Engineer: Which surface of the target does the binder cover?

Analyst: The target is an excisionase from Bacilli, possibly a single domain of it. The helical minibinder lies across a patch of helices and loops where hydrophobic side chains mix with charged ones. Every structure and outcome here is computed, with binding inferred from modelled complexes and never measured.

Engineer: The target sequence is MTVRPWLSKEQFMKKYAKSDSTYAKRTEELRKHPIYSEAYIAPTTQEVWIDESIYQEFLIWKHQNKFK

The starting binder, our first incumbent, is SSEEEEEEEEEFKKERDMVIKNMDSFKRIVRSRKEDAIELGKKDGKLSKELLKLLKSMEKLIKKLEKGKITKKEYKELRSLRQEFNVLLLKAQ

Predicted structure:
């Protein structure tokens, strides 16, 4: 089993956020979650990586909880 | 101020309770990270051992969390350990 690649900001935006504004919104949502914020790995403010598999779990969680 | 401390305590309890309610998902993510650290050992055994030490510390705190016995300080420590682990794992890739 190979290590799963994490997405750069550019790669994440191509799939999940067509604008910087949407990217900022979606990563802010992700970072606030006590479990799924694990997908957001930022060694510096300029270097961000996103674990796509955890991000997809977050999207499922959001769908299941959207009416709260 | 005491209002700020009360708000922090409420936020901690809210986060703690959400993680406990979703413990299976939380444990699955931790297990996936453990597998990544073990796989890294094929390339960098020293770093893999370092990562697994962090995981061991995390697992002690996760047991307290699951039992509802984790303190706010210990919860912050758990978050810090997870961040440190992920940054180290990233740098190894």
């Amino acid at each position: 089993m190979t290590v799963r690649p994490w997405l750069s900001k550019e790669q994440f935006m191509k799939k999940y956020a067509k604008s910087d504004s949407t990217y900022a919104k979606r990563t802010e949502e992700l970072r606030k979650h006590p479990i799924y914020s694990e997908a957001y790995i930022a060694p510096t403010t300029q270097e961000v990586w996103i674990d796509e598999s955890i991000y997809q779990e977050f999207l499922i969680w959001k769908h299941q909880n959207k009416f709260k | 101020s005491s209002e700020e401390e009360e708000e922090e305590e409420e936020e901690f309890k809210k986060e703690r309770d959400m993680v406990i309610k979703n413990m299976d998902s939380f444990k699955r993510i931790v297990r996936s990270r453990k597998e990544d650290a073990i796989e890294l050992g094929k390339k960098d055994g020293k770093l893999s051992k370092e990562l697994l030490k962090l995981l061991k510390s995390m697992e002690k705190l996760i047991k307290k969390l699951e039992k509802g016995k984790i303190t706010k300080k210990e919860y912050k420590e758990l978050r810090s350990l997870r961040q440190e682990f992920n940054v180290l794992l990233l740098k190894a890739q």

What does p.Asn86Phe do in the binder's third helix?

Analyst: It underperforms badly in silico. Asn86 hydrogen-bonds to target Glu38 and rests against target Ile41. Phenylalanine touches both but cannot donate that bond, and a nonpolar ring probably suits the carboxylate poorly.

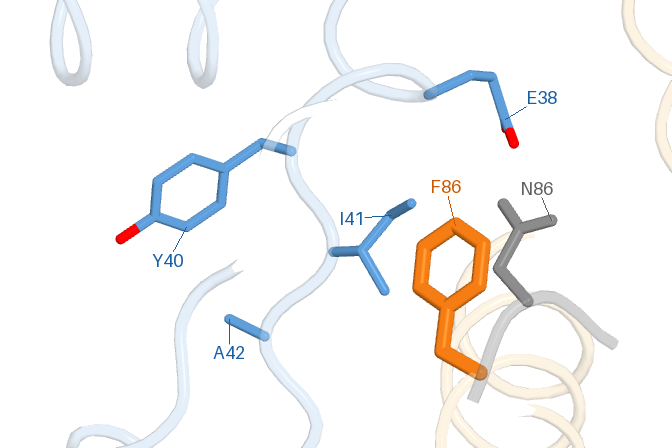
Binder p.Asn86Phe beside target Glu38 and Ile41, with the old side chain gray, the new one orange and target residues blue. Dashes in these pictures mark polar contacts in a single prediction; a bond that most other predictions lack is treated as absent in the text.

Engineer: And p.Arg33Asn, in the first helix?

Analyst: This design also falls far below the incumbent. Arg33 forms a salt bridge with target Asp51 and bonds to the target's Glu38 backbone. Asparagine hydrogen-bonds to target Arg4 and Glu38, but apparently cannot replace the long, positive side chain.

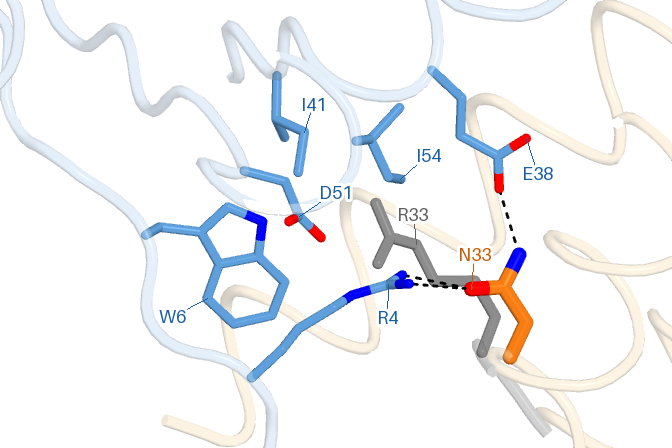
Binder p.Arg33Asn near target Arg4, Glu38 and Asp51.

Engineer: How about p.Leu89Val, in the third helix?

Analyst: It underperforms in silico. Both side chains meet target Trp6, so the contacts leave the drop unexplained, though shorter valine may cover the ring less well.

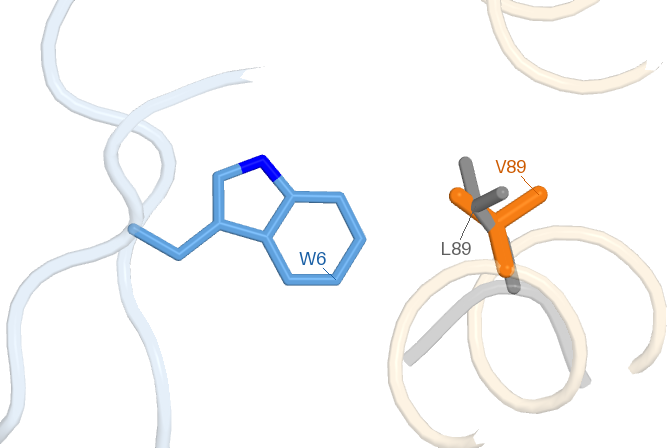
Binder p.Leu89Val beside target Trp6.

Engineer: What about p.Arg28Met, p.Arg33Glu and p.Arg79Gly together?

Analyst: The design underperforms severely, and no reliable bound arrangement emerges. In the incumbent, Arg28 pairs with target Glu57 and Arg33 with target Asp51, while Arg79 only grazes target Pro34. Stripping positive charge from an acidic surface is a plausible cause, but no single mutation can be blamed.

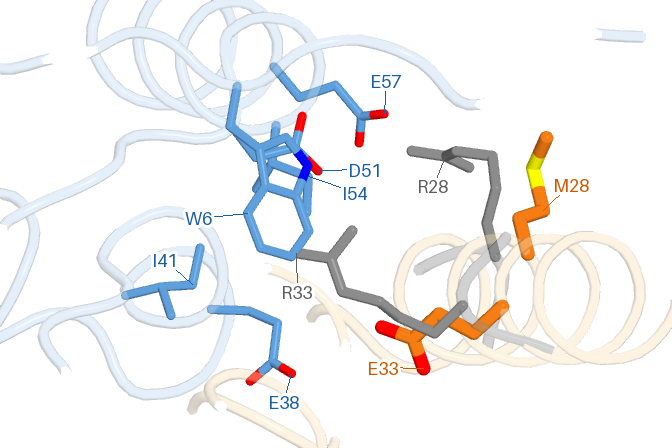
Binder p.Arg28Met and p.Arg33Glu, laid onto the earlier design's pose, near target Glu38, Asp51 and Glu57.

Engineer: What happens with p.Glu15Arg, in the first helix?

Analyst: It ties in silico. Arginine keeps glutamate's contact with target Pro34 and adds a bond to the target's Lys32 backbone, without evident benefit. The incumbent stays.

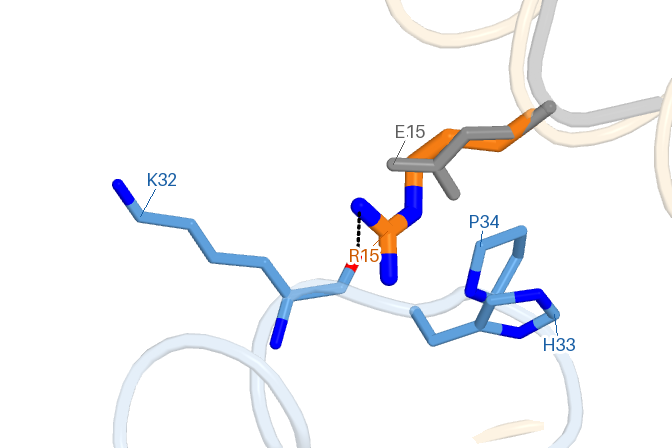
Binder p.Glu15Arg near target Lys32 and Pro34.

Engineer: And p.Asn86Arg?

Analyst: That comes out level too. Arginine trades asparagine's hydrogen bond to target Glu38 for a salt bridge and still touches target Ile41. Alongside the phenylalanine result, this suggests the position prefers a polar partner for the acid.

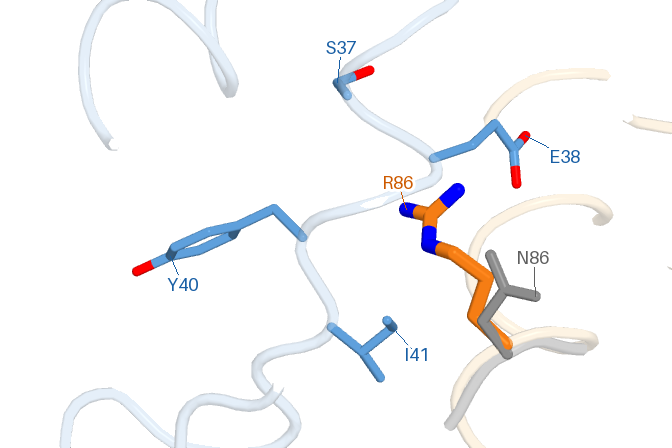
Binder p.Asn86Arg beside target Glu38 and Ile41.

Engineer: How does p.Asn22Met fare, in the first helix?

Analyst: It outperforms in silico and becomes the incumbent. Asparagine touches only target Ile35, whereas methionine also reaches His33, Tyr36 and Trp61. A flexible, nonpolar chain probably fills this aromatic-lined site better. Binder Ser32 loses its bond to target Arg4, as it does with Phe86 and Asn33, so that bond seems dispensable.

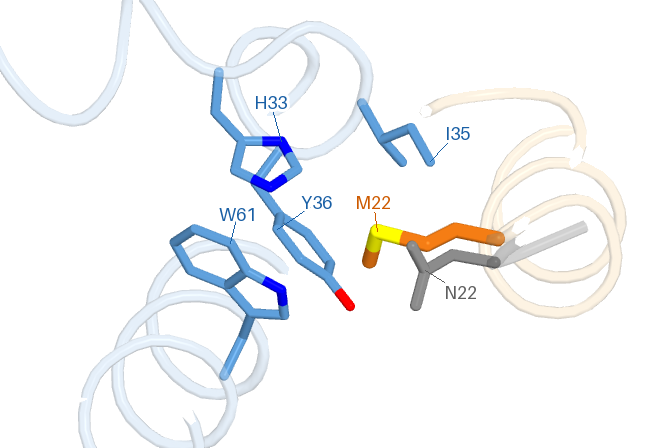
Binder p.Asn22Met among target His33, Ile35, Tyr36 and Trp61.

Engineer: What about p.Met18Leu, a helical turn away?

Analyst: It matches the incumbent without displacing it. Methionine touches target His33, Pro34 and Trp61, and leucine keeps only Pro34, so the extra reach appears to matter little.

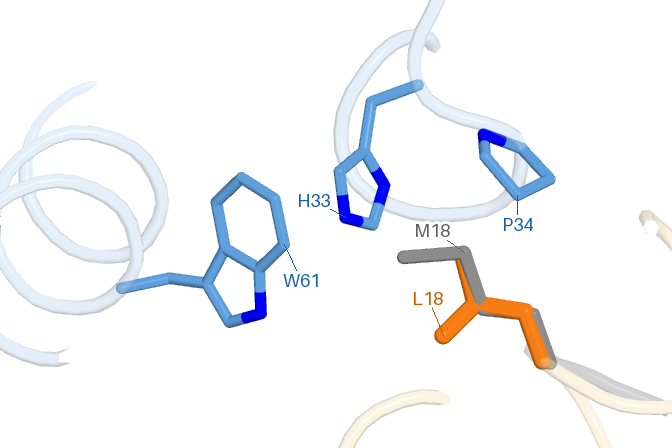
Binder p.Met18Leu near target His33, Pro34 and Trp61.

Engineer: And p.Met58Arg, in the second helix?

Analyst: This design outperforms in silico and takes over as incumbent. Methionine has no consistent target contact, while arginine forms a salt bridge with target Glu38, probably the source of the gain. Binder Arg82 gives up its own bridge to that acid and bonds to target Ser37, and binder Asn86 loses its hydrogen bond.

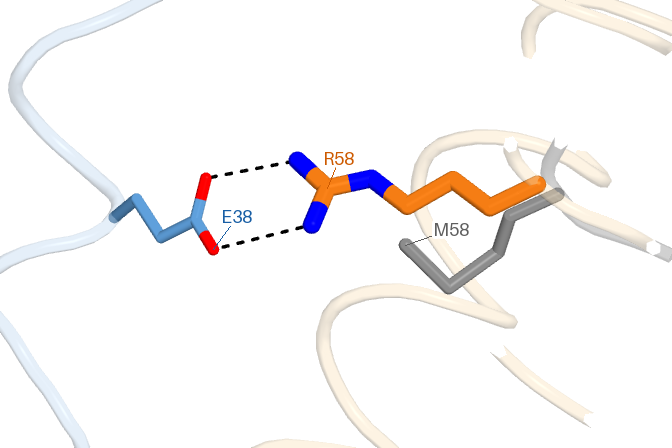
Binder p.Met58Arg with target Glu38.

Engineer: What does p.Asp36Gln do in the first helix?

Analyst: It underperforms. Aspartate just brushes target Val3, and glutamine just brushes target Trp6 and Asp51. Such faint contacts do not explain the result.

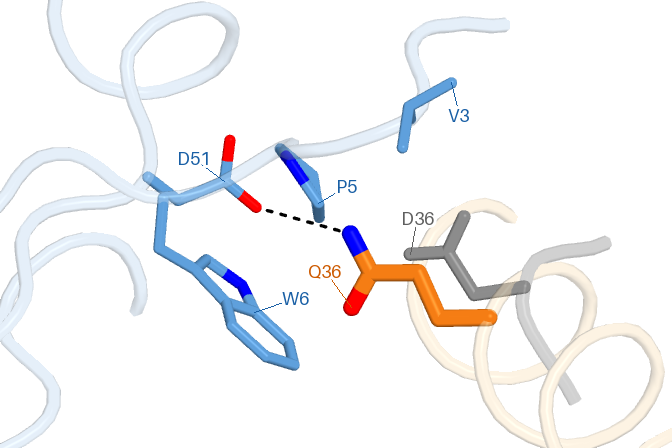
Binder p.Asp36Gln near target Val3, Trp6 and Asp51.

Engineer: How about p.Val19Ala, p.Phe26Leu and p.Lys72Gln combined?

Analyst: Together they outperform in silico, and all three carry forward. Valine lies against target Pro34 and Ile35, but alanine only skims Ile35. Leucine keeps phenylalanine's contact with Ile35, and binder position 72 stays clear of the target. Binder Ser25 gains a hydrogen bond to target Tyr36 and Asn86 regains its bond to target Glu38, while binder Arg33 loses its backbone bond there. Smaller side chains may let the helix settle differently, but the credit cannot be divided.

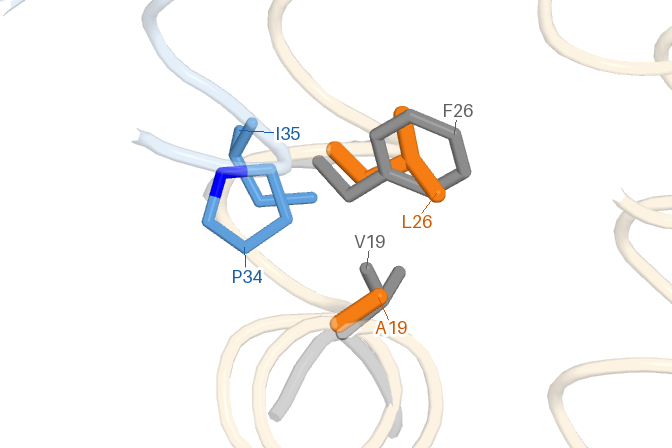
Binder p.Val19Ala and p.Phe26Leu near target Pro34 and Ile35.

Engineer: And p.Glu59Ile, in the second helix?

Analyst: The design holds even, and the incumbent remains. Neither side chain makes lasting contact with the target.

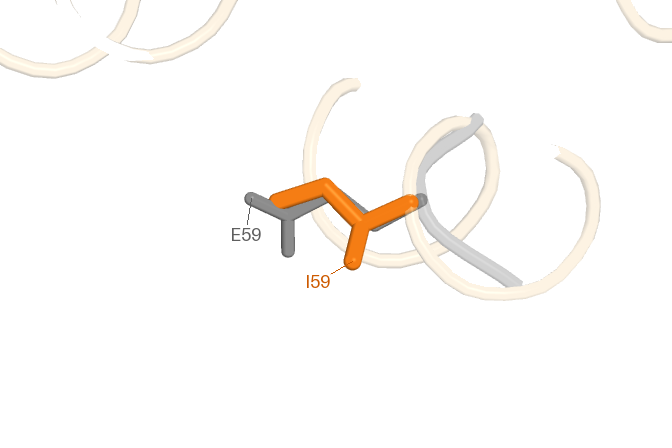
Binder p.Glu59Ile, with no target residue close enough to draw.

Engineer: What about p.Arg28Lys, p.Leu40Phe and p.Arg58Met?

Analyst: They underperform by a wide margin. Lysine fails to keep Arg28's salt bridge to target Glu57, and methionine drops Arg58's bridge to target Glu38, as does binder Arg33. Phenylalanine meets target Val3, where leucine only grazes target Met1. The lost charge pairs are likely culprits, though this design cannot separate them.

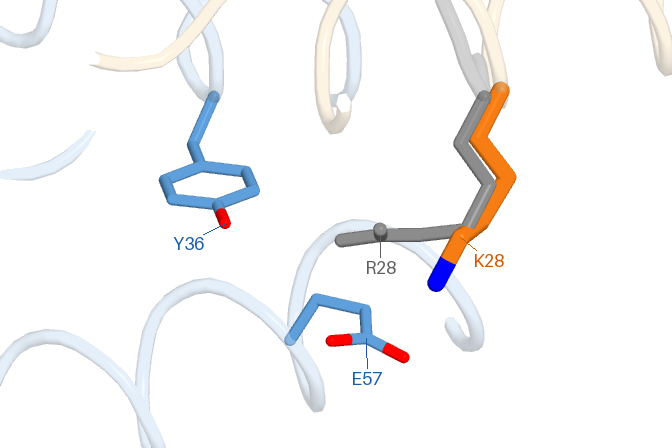
Binder p.Arg28Lys near target Tyr36 and Glu57.

Engineer: And p.Arg58Met alone?

Analyst: It too underperforms heavily in silico. The bridge to target Glu38 disappears, and binder Arg82 pairing with that acid does not compensate. This reversal suffices for a large drop, so the preceding design says little about Lys28 or Phe40.

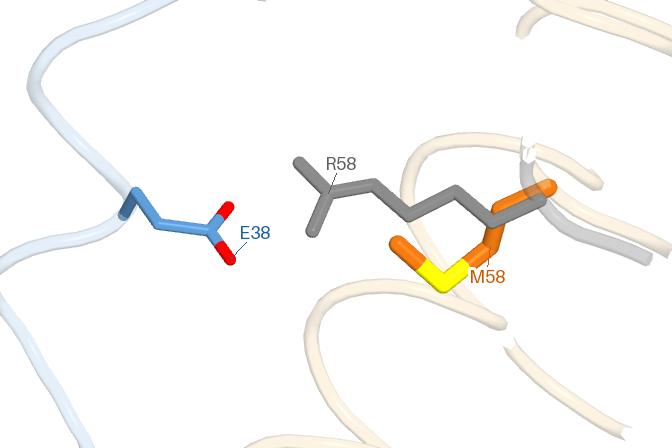
Binder p.Arg58Met with target Glu38.

Engineer: How does p.Glu15Asn do?

Analyst: It draws level. Asparagine touches target Pro34 as glutamate does, again suggesting that charge matters little here.

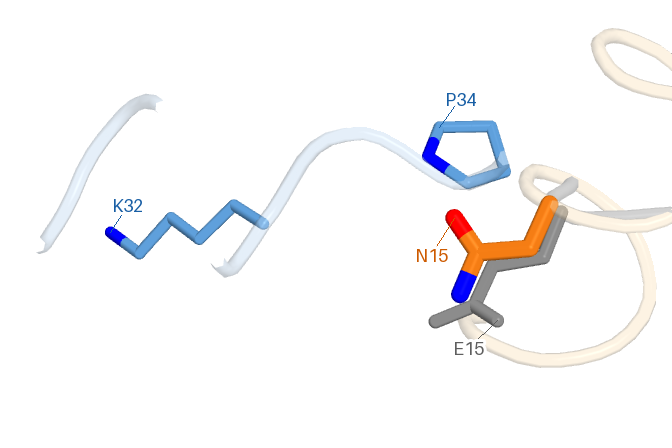
Binder p.Glu15Asn near target Lys32 and Pro34.

Engineer: What about p.Glu15Asn with p.Met18Leu and p.Thr71Ser?

Analyst: Again there is no real change. Asn15 retains target Pro34, Leu18 retains target His33 and Pro34, and the binder's loop position 71 has no stable target contact either way.

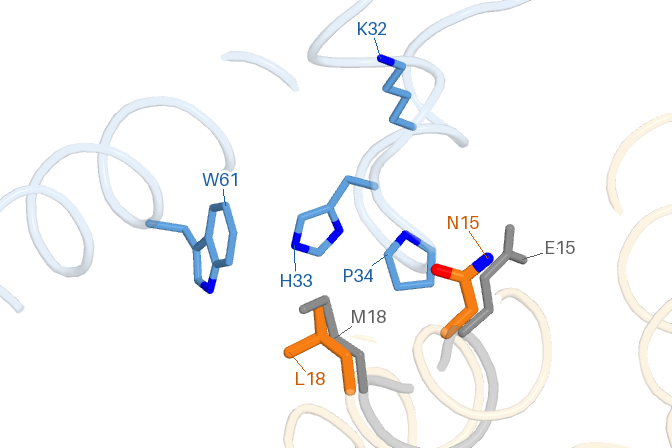
Binder p.Glu15Asn and p.Met18Leu near target His33 and Pro34.

Engineer: And p.Met18Leu by itself on this incumbent?

Analyst: It ties in silico. Leucine covers target His33 and Pro34 as methionine now does, so either nonpolar chain seems adequate.

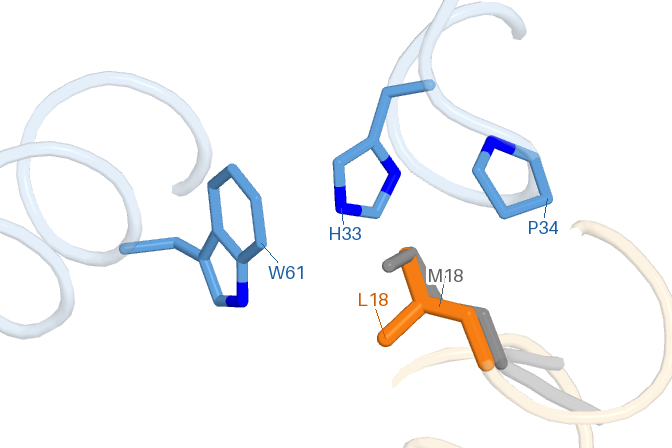
Binder p.Met18Leu near target His33, Pro34 and Trp61.

Engineer: What do p.Glu15Gly, p.Asp36Glu and p.Glu39Lys do together?

Analyst: They perform on a par with the incumbent, which stays. Glycine keeps only a trace of the contact with target Pro34. Asp36 by now bridges to target Arg4, while its glutamate replacement sits near the like-charged target Asp51. Lysine loses Glu39's contact with target Thr2. Binder Arg79 gains a bond to the target's Pro34 backbone, so effects may offset one another.

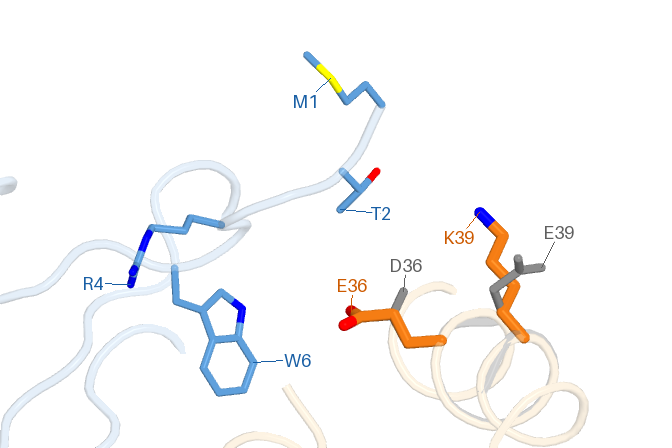
Binder p.Asp36Glu and p.Glu39Lys near target Thr2, Arg4 and Trp6.

Engineer: Which design is best overall?

Analyst: The one carrying p.Val19Ala, p.Asn22Met, p.Phe26Leu, p.Met58Arg and p.Lys72Gln. It far outperforms the start in silico, with a confidently predicted interface.

Its sequence is SSEEEEEEEEEFKKERDMAIKMMDSLKRIVRSRKEDAIELGKKDGKLSKELLKLLKSREKLIKKLEKGKITQKEYKELRSLRQEFNVLLLKAQ

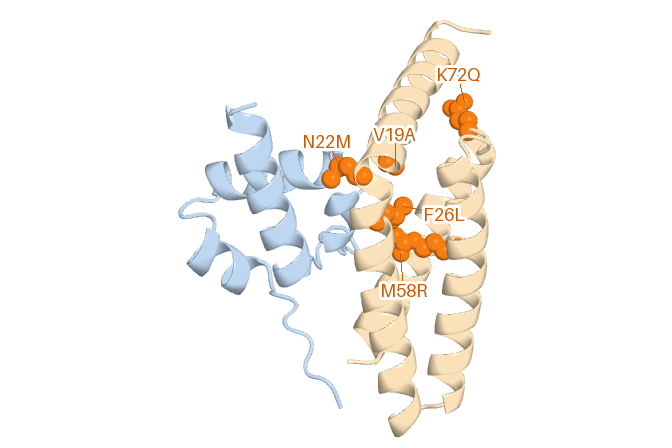
The whole final complex, with the target pale blue, the binder pale orange and side chains that differ from the start as orange spheres.

Engineer: So what does this target want from a binder?

Analyst: The predictions favor arginines facing its acids: binder Arg58 at target Glu38, and binder Arg33 at target Glu38 and Asp51. Binder Arg28 also pairs with target Glu57, though its contribution is never isolated. Binder position 86, beside the same Glu38, favors a polar donor such as asparagine or arginine.

They also favor nonpolar cover, with binder Met22 among target His33, Ile35, Tyr36 and Trp61, and binder Leu89 on target Trp6. Binder Leu26, Ile29, Val87 and Leu90 extend the modelled packing, and binder Ser25 bonds to target Tyr36. Binder positions 15 and 59 look tolerant, and 18 accepts methionine or leucine.

The changes they disfavor in the binder are removing arginine from 33 or 58, and placing phenylalanine at 86, valine at 89 or glutamine at 36.